How does a small helical protein grip a surface made mostly of loops, where positive and negative charges sit side by side? The binder must pair with the charges, cover the exposed aromatic rings and satisfy backbone groups that a loop leaves open to water.

The target is a DUF4326 domain-containing protein from Gammaproteobacteria, and the sequence here may be one domain of it. The binder is a 91-residue minibinder.

Target sequence: MTLVVNKDKGDKFDVYIGRGTIWGNPYQIGVDGDRDEVIRKFKYDFDKGFLKPFDNIEKNALSLKGKIIACHCKPYACHGDVIADYINSLDDGE

Starting binder sequence: MNLPEEVLRFARKWRDRFRALALRGASPEETLRLAKEMDRAQEQIDVDDPDYDEFVNAIHLHENDAYQNGGLKARLVAEFLKRYIELSENQ

What does the site look like? On the target, Lys7, Asp8 and Lys52 lie in helices, while Gly10 to Tyr16, Arg19 to Ile22 and His72 lie in loops. The starting binder meets them mainly with helices 2 and 3. Its Asp39 and Glu63 form salt bridges with Lys7, and Asp48 forms one with Lys52. Its Leu61 covers Phe13, and its Val56 covers Tyr16.

How are the edits judged? Structures and binding effects alike are computed, not measured: each verdict rests on how a structure prediction model rated the interface. Whether any of these designs really binds is unknown. Each step edits the working design, which changes only when an edit is predicted to improve it.

## A41E

Ala41 sits on the binder's helix 2 and has no steady contact with the target. A colleague suspects that putting glutamate there makes the binder hold the target more poorly than the working design does. Is that right?

Yes, the colleague's view matches the prediction: binding is expected to weaken, and the working design stays as it was. The model gives no trustworthy placement for the variant, so no new contacts can be read. With no contact lost at Ala41, the cause remains unexplained.

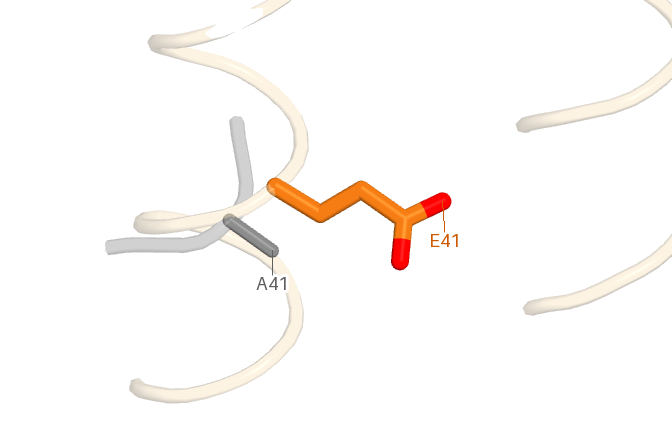
Close-up of A41E, with the old side chain in gray and the new one in orange; no target residue (blue) is near enough to be drawn. Throughout, dashed lines are the polar contacts of just the one model drawn; the text goes by what most predictions agree on, which may be fewer bonds.

## E63N, Y67M and Q68L

On the binder's helix 3, Glu63 packs against the target's Lys7 and forms a salt bridge with it. Gln68 hydrogen-bonds to the backbone of Gly10, and Tyr67 touches nothing steadily. Should E63N, Y67M and Q68L be prioritized together?

No, they belong low on the list: predicted binding falls by a large margin, and the working design is kept. The variant's placement is too uncertain to show new contacts. A likely reason is that asparagine lacks the charge to pair with Lys7 and leucine's side chain cannot hydrogen-bond to Gly10, though the three edits cannot be separated.

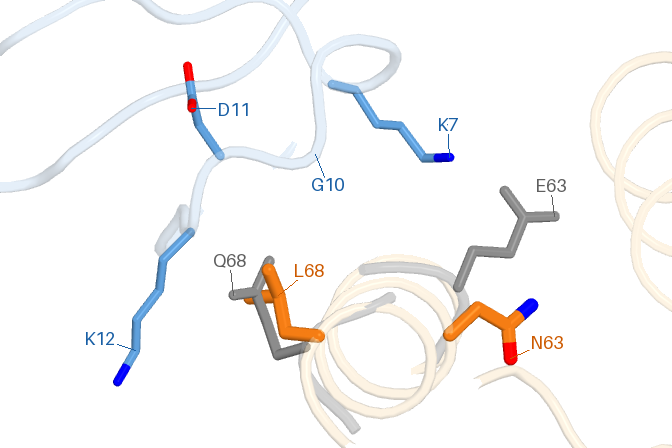
Close-up of E63N and Q68L, with target residues Lys7, Gly10, Asp11 and Lys12.

## D53Q

Asp53, on the binder's helix 3, packs against the target's Thr21 and hydrogen-bonds to the backbone of Ile22. Is binding lost when it becomes glutamine?

No, it is predicted to hold at about the same level, which is not enough to replace the working design. Gln53 only grazes Gly20, Thr21 and Ile22. Elsewhere, the binder's Glu43 gains a hydrogen bond to His72, while its His60 loses a hydrogen bond to Lys7 and its packing on Phe13. These gains and losses may roughly cancel.

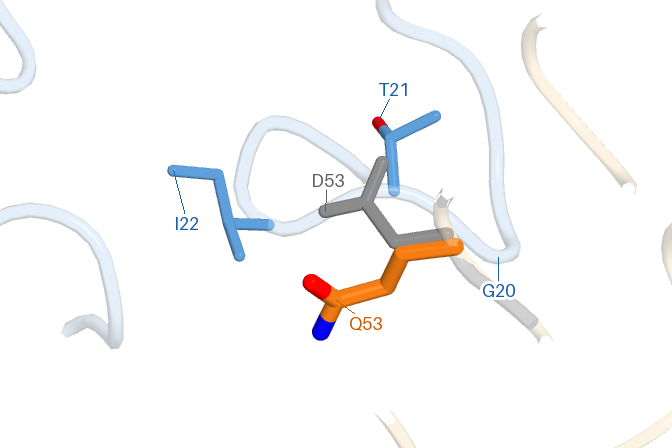
Close-up of D53Q, with target residues Gly20, Thr21 and Ile22.

## E43M

Glu43 is on the binder's helix 2. Its side chain hydrogen-bonds to the target's Tyr16 and packs on Arg19, and its backbone also hydrogen-bonds to Arg19. Does E43M make for tighter or looser binding?

Looser, by prediction, so glutamate stays in the working design. The model offers no dependable position for Met43. The likely reason is polarity: methionine has no side-chain group suited to replacing the hydrogen bond to Tyr16, and no charge to set against Arg19.

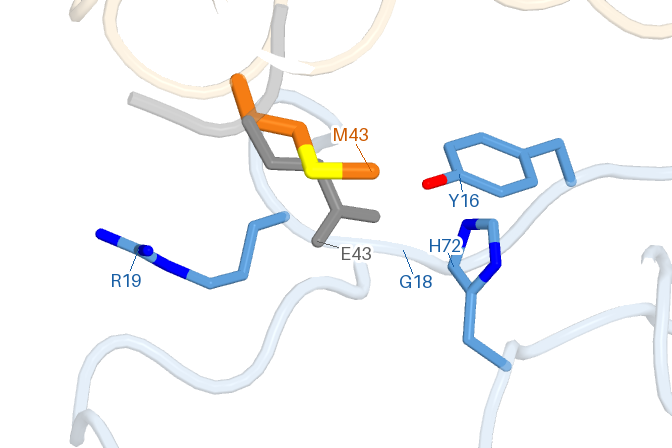
Close-up of E43M, with target residues Tyr16, Gly18, Arg19 and His72.

## L61F

Leu61, on the binder's helix 3, packs against the target's Phe13. If phenylalanine took its place, would the edit be worth keeping?

No, predicted binding declines sharply, and the working design keeps its leucine. The variant has no reliable pose, so its contacts cannot be listed. Phenylalanine is also greasy, so loss of hydrophobic character is not the problem; its larger, flat ring may simply fit poorly in the space leucine fills.

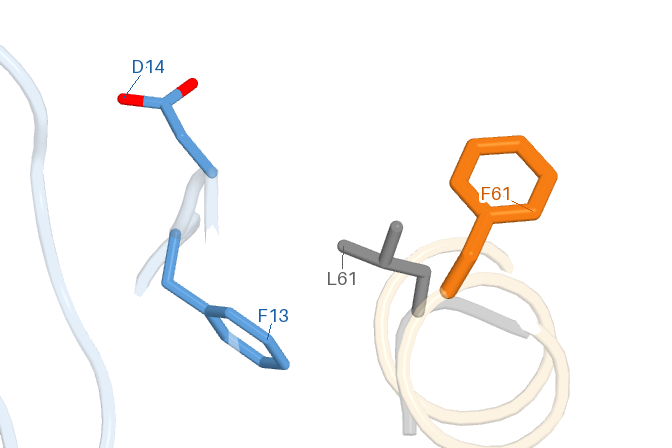
Close-up of L61F, with the variant laid onto the earlier design's pose and target residues Phe13 and Asp14 drawn.

## Q68H

Gln68, near the end of the binder's contact surface on helix 3, hydrogen-bonds to the backbone of the target's Gly10. Does histidine there bind more poorly than the working design, as a colleague might fear?

No, the two are predicted to be comparable, and the working design retains glutamine. His68 keeps the hydrogen bond to Gly10's backbone and adds packing on Lys12. Histidine is polar too, which probably lets it stand in for glutamine, but the extra packing brings no clear predicted benefit.

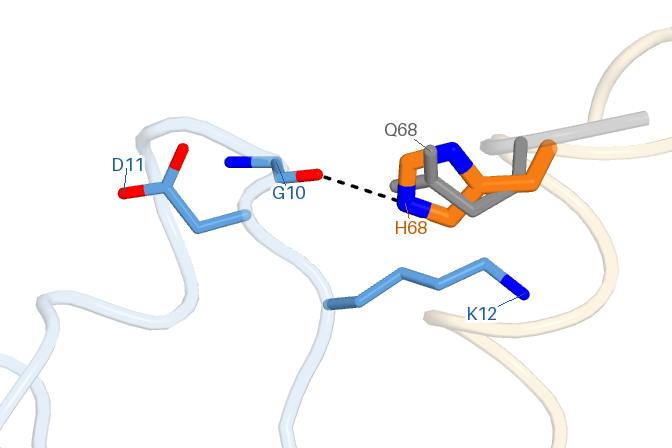
Close-up of Q68H, with target residues Gly10, Asp11 and Lys12.

## N57Q

Asn57 lies in the middle of the binder's helix 3, where it only brushes the target's Asp14, Val15 and Tyr16. Does N57Q deserve priority when choosing which binders to make?

Yes, on these predictions it does: binding is expected to be far stronger, and the edit joins the working design. Gln57 now packs on Tyr16 and hydrogen-bonds to its backbone. Glutamine carries the same amide as asparagine on a side chain one carbon longer, and that added reach probably turns a glancing touch into a firm contact.

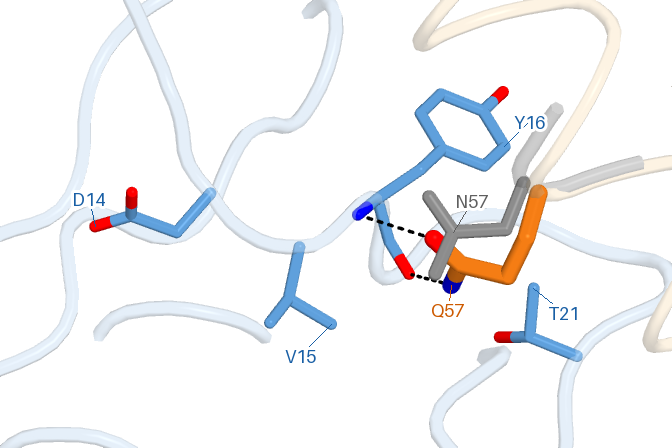
Close-up of N57Q, with target residues Asp14, Val15, Tyr16 and Thr21.

## Q57G, H60F and E63A

All three positions are on the binder's helix 3. Gln57 holds Tyr16 as just described, His60 hydrogen-bonds to Lys7 and packs on Lys7 and Tyr16, and Glu63 pairs with Lys7. Is binding lost when these become glycine, phenylalanine and alanine?

Yes, a large decline is predicted, and the working design is unchanged. No confident arrangement emerges for the variant. Together the edits remove three polar side chains that touch the target, one of them charged, which likely explains the fall, but the share of each is unknown.

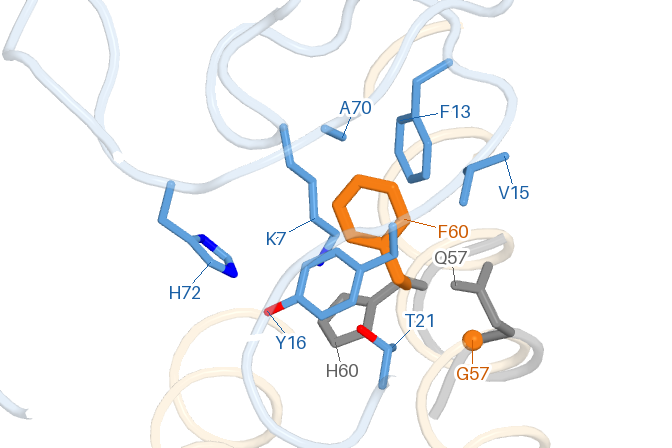
Close-up of Q57G and H60F, with the variant laid onto the earlier design's pose and target residues Lys7, Phe13, Val15, Tyr16, Thr21, Ala70 and His72 drawn.

## E43M, D48T and N64Q

In the binder, Glu43 hydrogen-bonds to Tyr16 and to the backbone of Arg19, Asp48 forms a salt bridge with Lys52, and Asn64 hydrogen-bonds to the backbones of Asp11 and Phe13 while packing on Lys12 and Phe13. Tighter or looser with E43M, D48T and N64Q together?

Looser, according to the model, so none of the three is carried forward. Met43 keeps only its own backbone's hydrogen bond to Arg19 and packs on His72. Thr48 still packs on Lys52 but has no charge to pair with it. Gln64 keeps the bond to Phe13's backbone but not the one to Asp11's. The loss of polar and charged pairing is the probable cause, shared in unknown proportions.

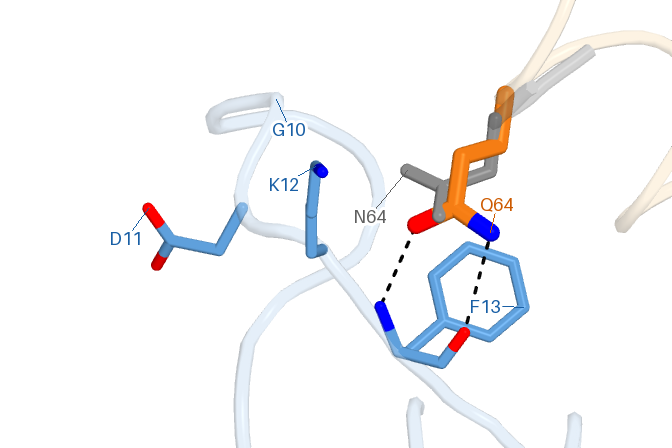
Close-up of N64Q, with target residues Gly10, Asp11, Lys12 and Phe13.

## D53N

The binder's Asp53 still packs on Thr21 and hydrogen-bonds to the backbone of Ile22. If asparagine were adopted here, would it be worth keeping?

Yes, predicted binding improves, and D53N enters the working design. Asn53 packs on Thr21 and hydrogen-bonds to the backbone of Gly20 instead. Nearby, Glu43 gains a hydrogen bond to His72 and Gln57 packs on Val15, while Val56 gives up its packing on Thr21. Asparagine is nearly the same size as aspartate but uncharged, which may suit this loop better; the longer glutamine, also uncharged, brought no such gain.

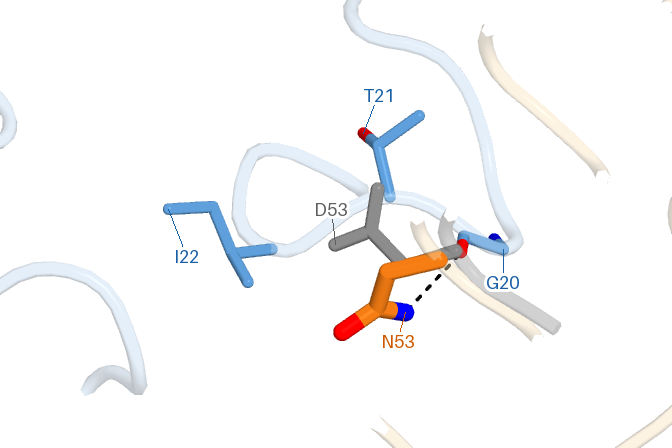
Close-up of D53N, with target residues Gly20, Thr21 and Ile22.

## D46R

Asp46 sits in a binder loop and makes no steady contact with the target. Would a colleague be right to expect poorer binding from arginine there?

No, binding is predicted to be about the same, and the working design keeps aspartate. Arg46 comes near the target's Arg19, a pairing of like charges. Any repulsion is apparently too weak to matter much, perhaps because the side chain is not held in a close contact.

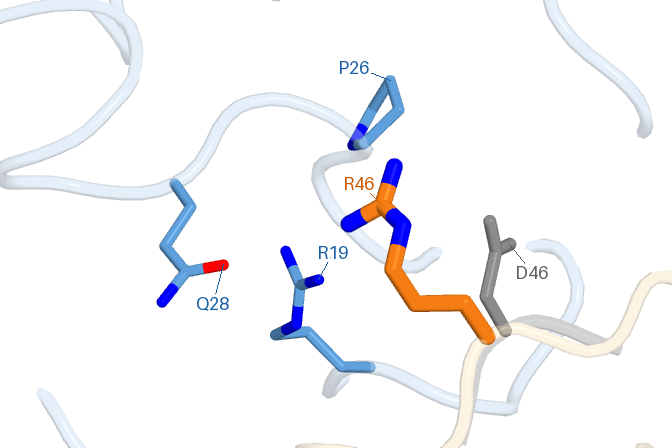
Close-up of D46R, with target residues Arg19, Pro26 and Gln28.

## Q44R

Gln44, on the binder's helix 2, just grazes the target's Gln28. Is Q44R one to prioritize?

There is no particular reason to: predicted binding is essentially unchanged, and glutamine remains in the working design. Arg44 makes no steady contact with the target. Since the original touch was so slight, there was probably little to lose.

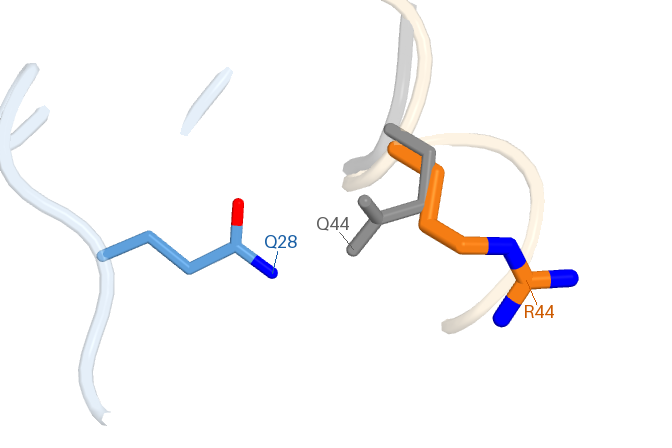
Close-up of Q44R, with target residue Gln28.

## D39E, A41E and E43H

These edits all fall on the binder's helix 2. Asp39 forms a salt bridge with Lys7, Ala41 touches nothing steadily, and Glu43 hydrogen-bonds to Tyr16 and His72 and packs on Arg19. Is binding lost with D39E, A41E and E43H together?

No, a gain is predicted, and all three edits join the working design. Glu39 keeps the salt bridge, though it sits close to the like-charged Asp8. Glu41 still has no steady contact. His43 hydrogen-bonds to Tyr16 and packs on Arg19 and His72. Elsewhere, the binder's Lys36 gains a salt bridge with Asp8, Asn53 packs on Ile22, and Glu63 loses its packing on Lys7. Histidine's aromatic, polar ring plausibly suits Tyr16 and His72, but the trio was not separated, and A41E alone was predicted to hurt in the starting design.

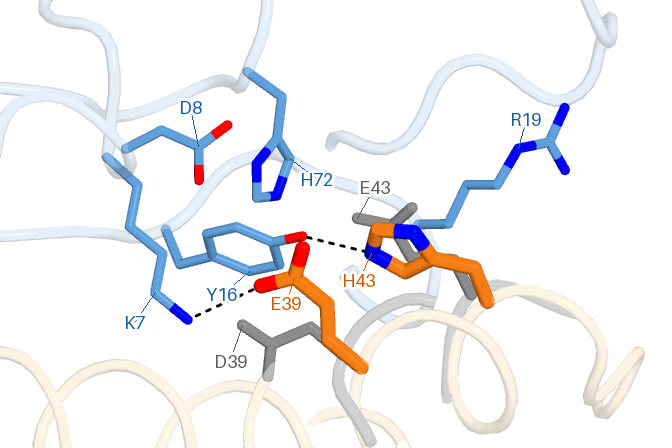
Close-up of D39E and E43H, with target residues Lys7, Asp8, Tyr16, Arg19 and His72.

## D48E, E63A and N64D

The binder's Asp48 and Glu63 form salt bridges with Lys52 and Lys7. Asn64 hydrogen-bonds to the backbones of Asp11 and Phe13 and packs on Lys12 and Phe13. Does the set D48E, E63A and N64D bind tighter or looser?

Much looser, by prediction, and the working design stands. Glu48 packs on Lys52 without a clear salt bridge, Ala63 has no steady contact, and Asp64 keeps only its packing on Phe13. Alanine cannot pair with Lys7, and a negative charge at 64 may be unwelcome near Asp11; how the loss divides among the edits is unclear.

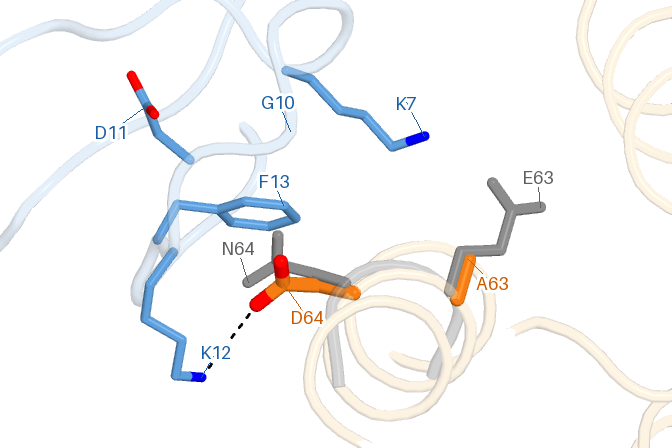
Close-up of E63A and N64D, with target residues Lys7, Gly10, Asp11, Lys12 and Phe13.

## Q68K

Gln68 in the binder now packs on Lys12 as well as hydrogen-bonding to Gly10's backbone. Would lysine be worth adopting in its place?

No, a large drop in binding is predicted, and glutamine stays. Lys68 makes no steady contact, and the neighboring Asn64 loses its packing on Lys12. Repulsion between lysine's positive charge and that of Lys12 is a likely cause.

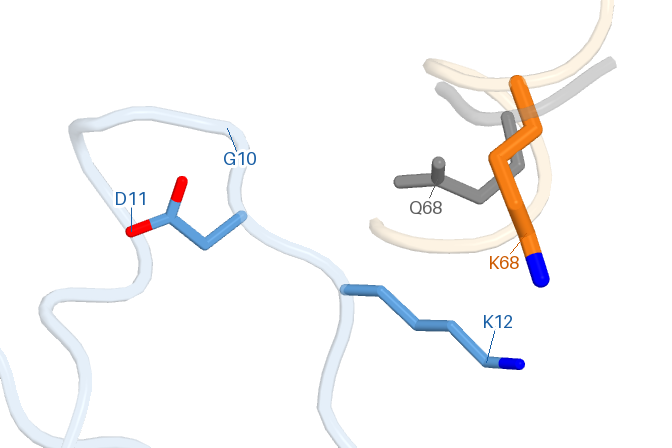
Close-up of Q68K, with target residues Gly10, Asp11 and Lys12.

## Q57W

Gln57 in the binder packs on Val15 and Tyr16 and hydrogen-bonds to Tyr16's backbone. Is a colleague right that tryptophan binds more poorly here?

Yes, and by a wide margin in the prediction, so the working design keeps glutamine. Trp57 packs on Val15 but loses Tyr16. Elsewhere, Leu61 no longer packs on Phe13, nor Asn64 on Lys12. Tryptophan is probably too bulky for this spot.

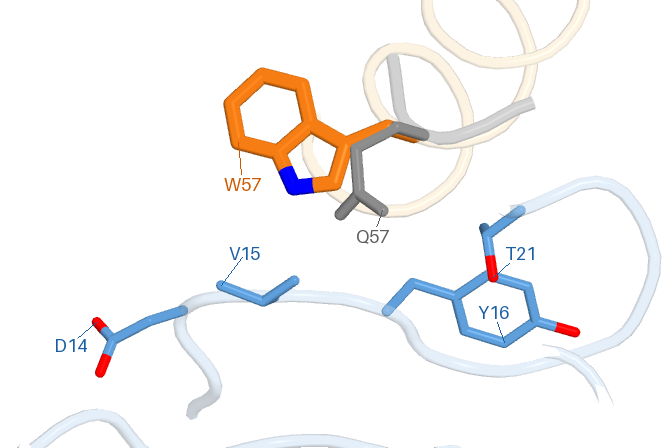
Close-up of Q57W, with target residues Asp14, Val15, Tyr16 and Thr21.

## The final design

Which design comes out best? It is the working design carrying N57Q, D53N, D39E, A41E and E43H, predicted to bind far more strongly than the start.

Final binder sequence: MNLPEEVLRFARKWRDRFRALALRGASPEETLRLAKEMEREQHQIDVDDPDYNEFVQAIHLHENDAYQNGGLKARLVAEFLKRYIELSENQ

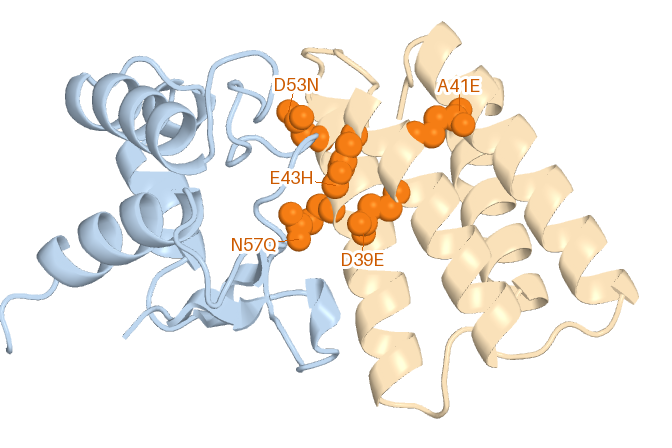
The whole final complex, with the target in pale blue, the binder in pale orange and the side chains that differ from the start as orange spheres.

## What does this target want from a binder?

The predictions favor a helix 3 that reaches the loops with well-sized polar side chains. Position 57 wants glutamine, long enough to hold Tyr16 without tryptophan's bulk. Position 53 favors asparagine over aspartate or glutamine. Position 68 needs a side chain that can hydrogen-bond to Gly10's backbone: glutamine and histidine serve equally, while lysine is strongly disfavored. Position 61 wants leucine against Phe13, not phenylalanine.

Where does charge belong? An acid at 39 and at 63 can pair with Lys7, and aspartate at 48 with Lys52. Losing the acid at 63 appeared only in sets predicted to do far worse, so its own weight is uncertain. The same caution covers keeping His60, Asp48 and Asn64, whose replacements were never tried alone.

What of helix 2? Position 43 favors a polar side chain that can reach Tyr16. Methionine is disfavored there, and histidine looks promising, though it was tried only alongside D39E and A41E. Glutamate at 41 depends on its setting, for reasons the contacts do not show. Positions 44 and 46 seem to matter little, so effort is better spent where the binder already touches the target.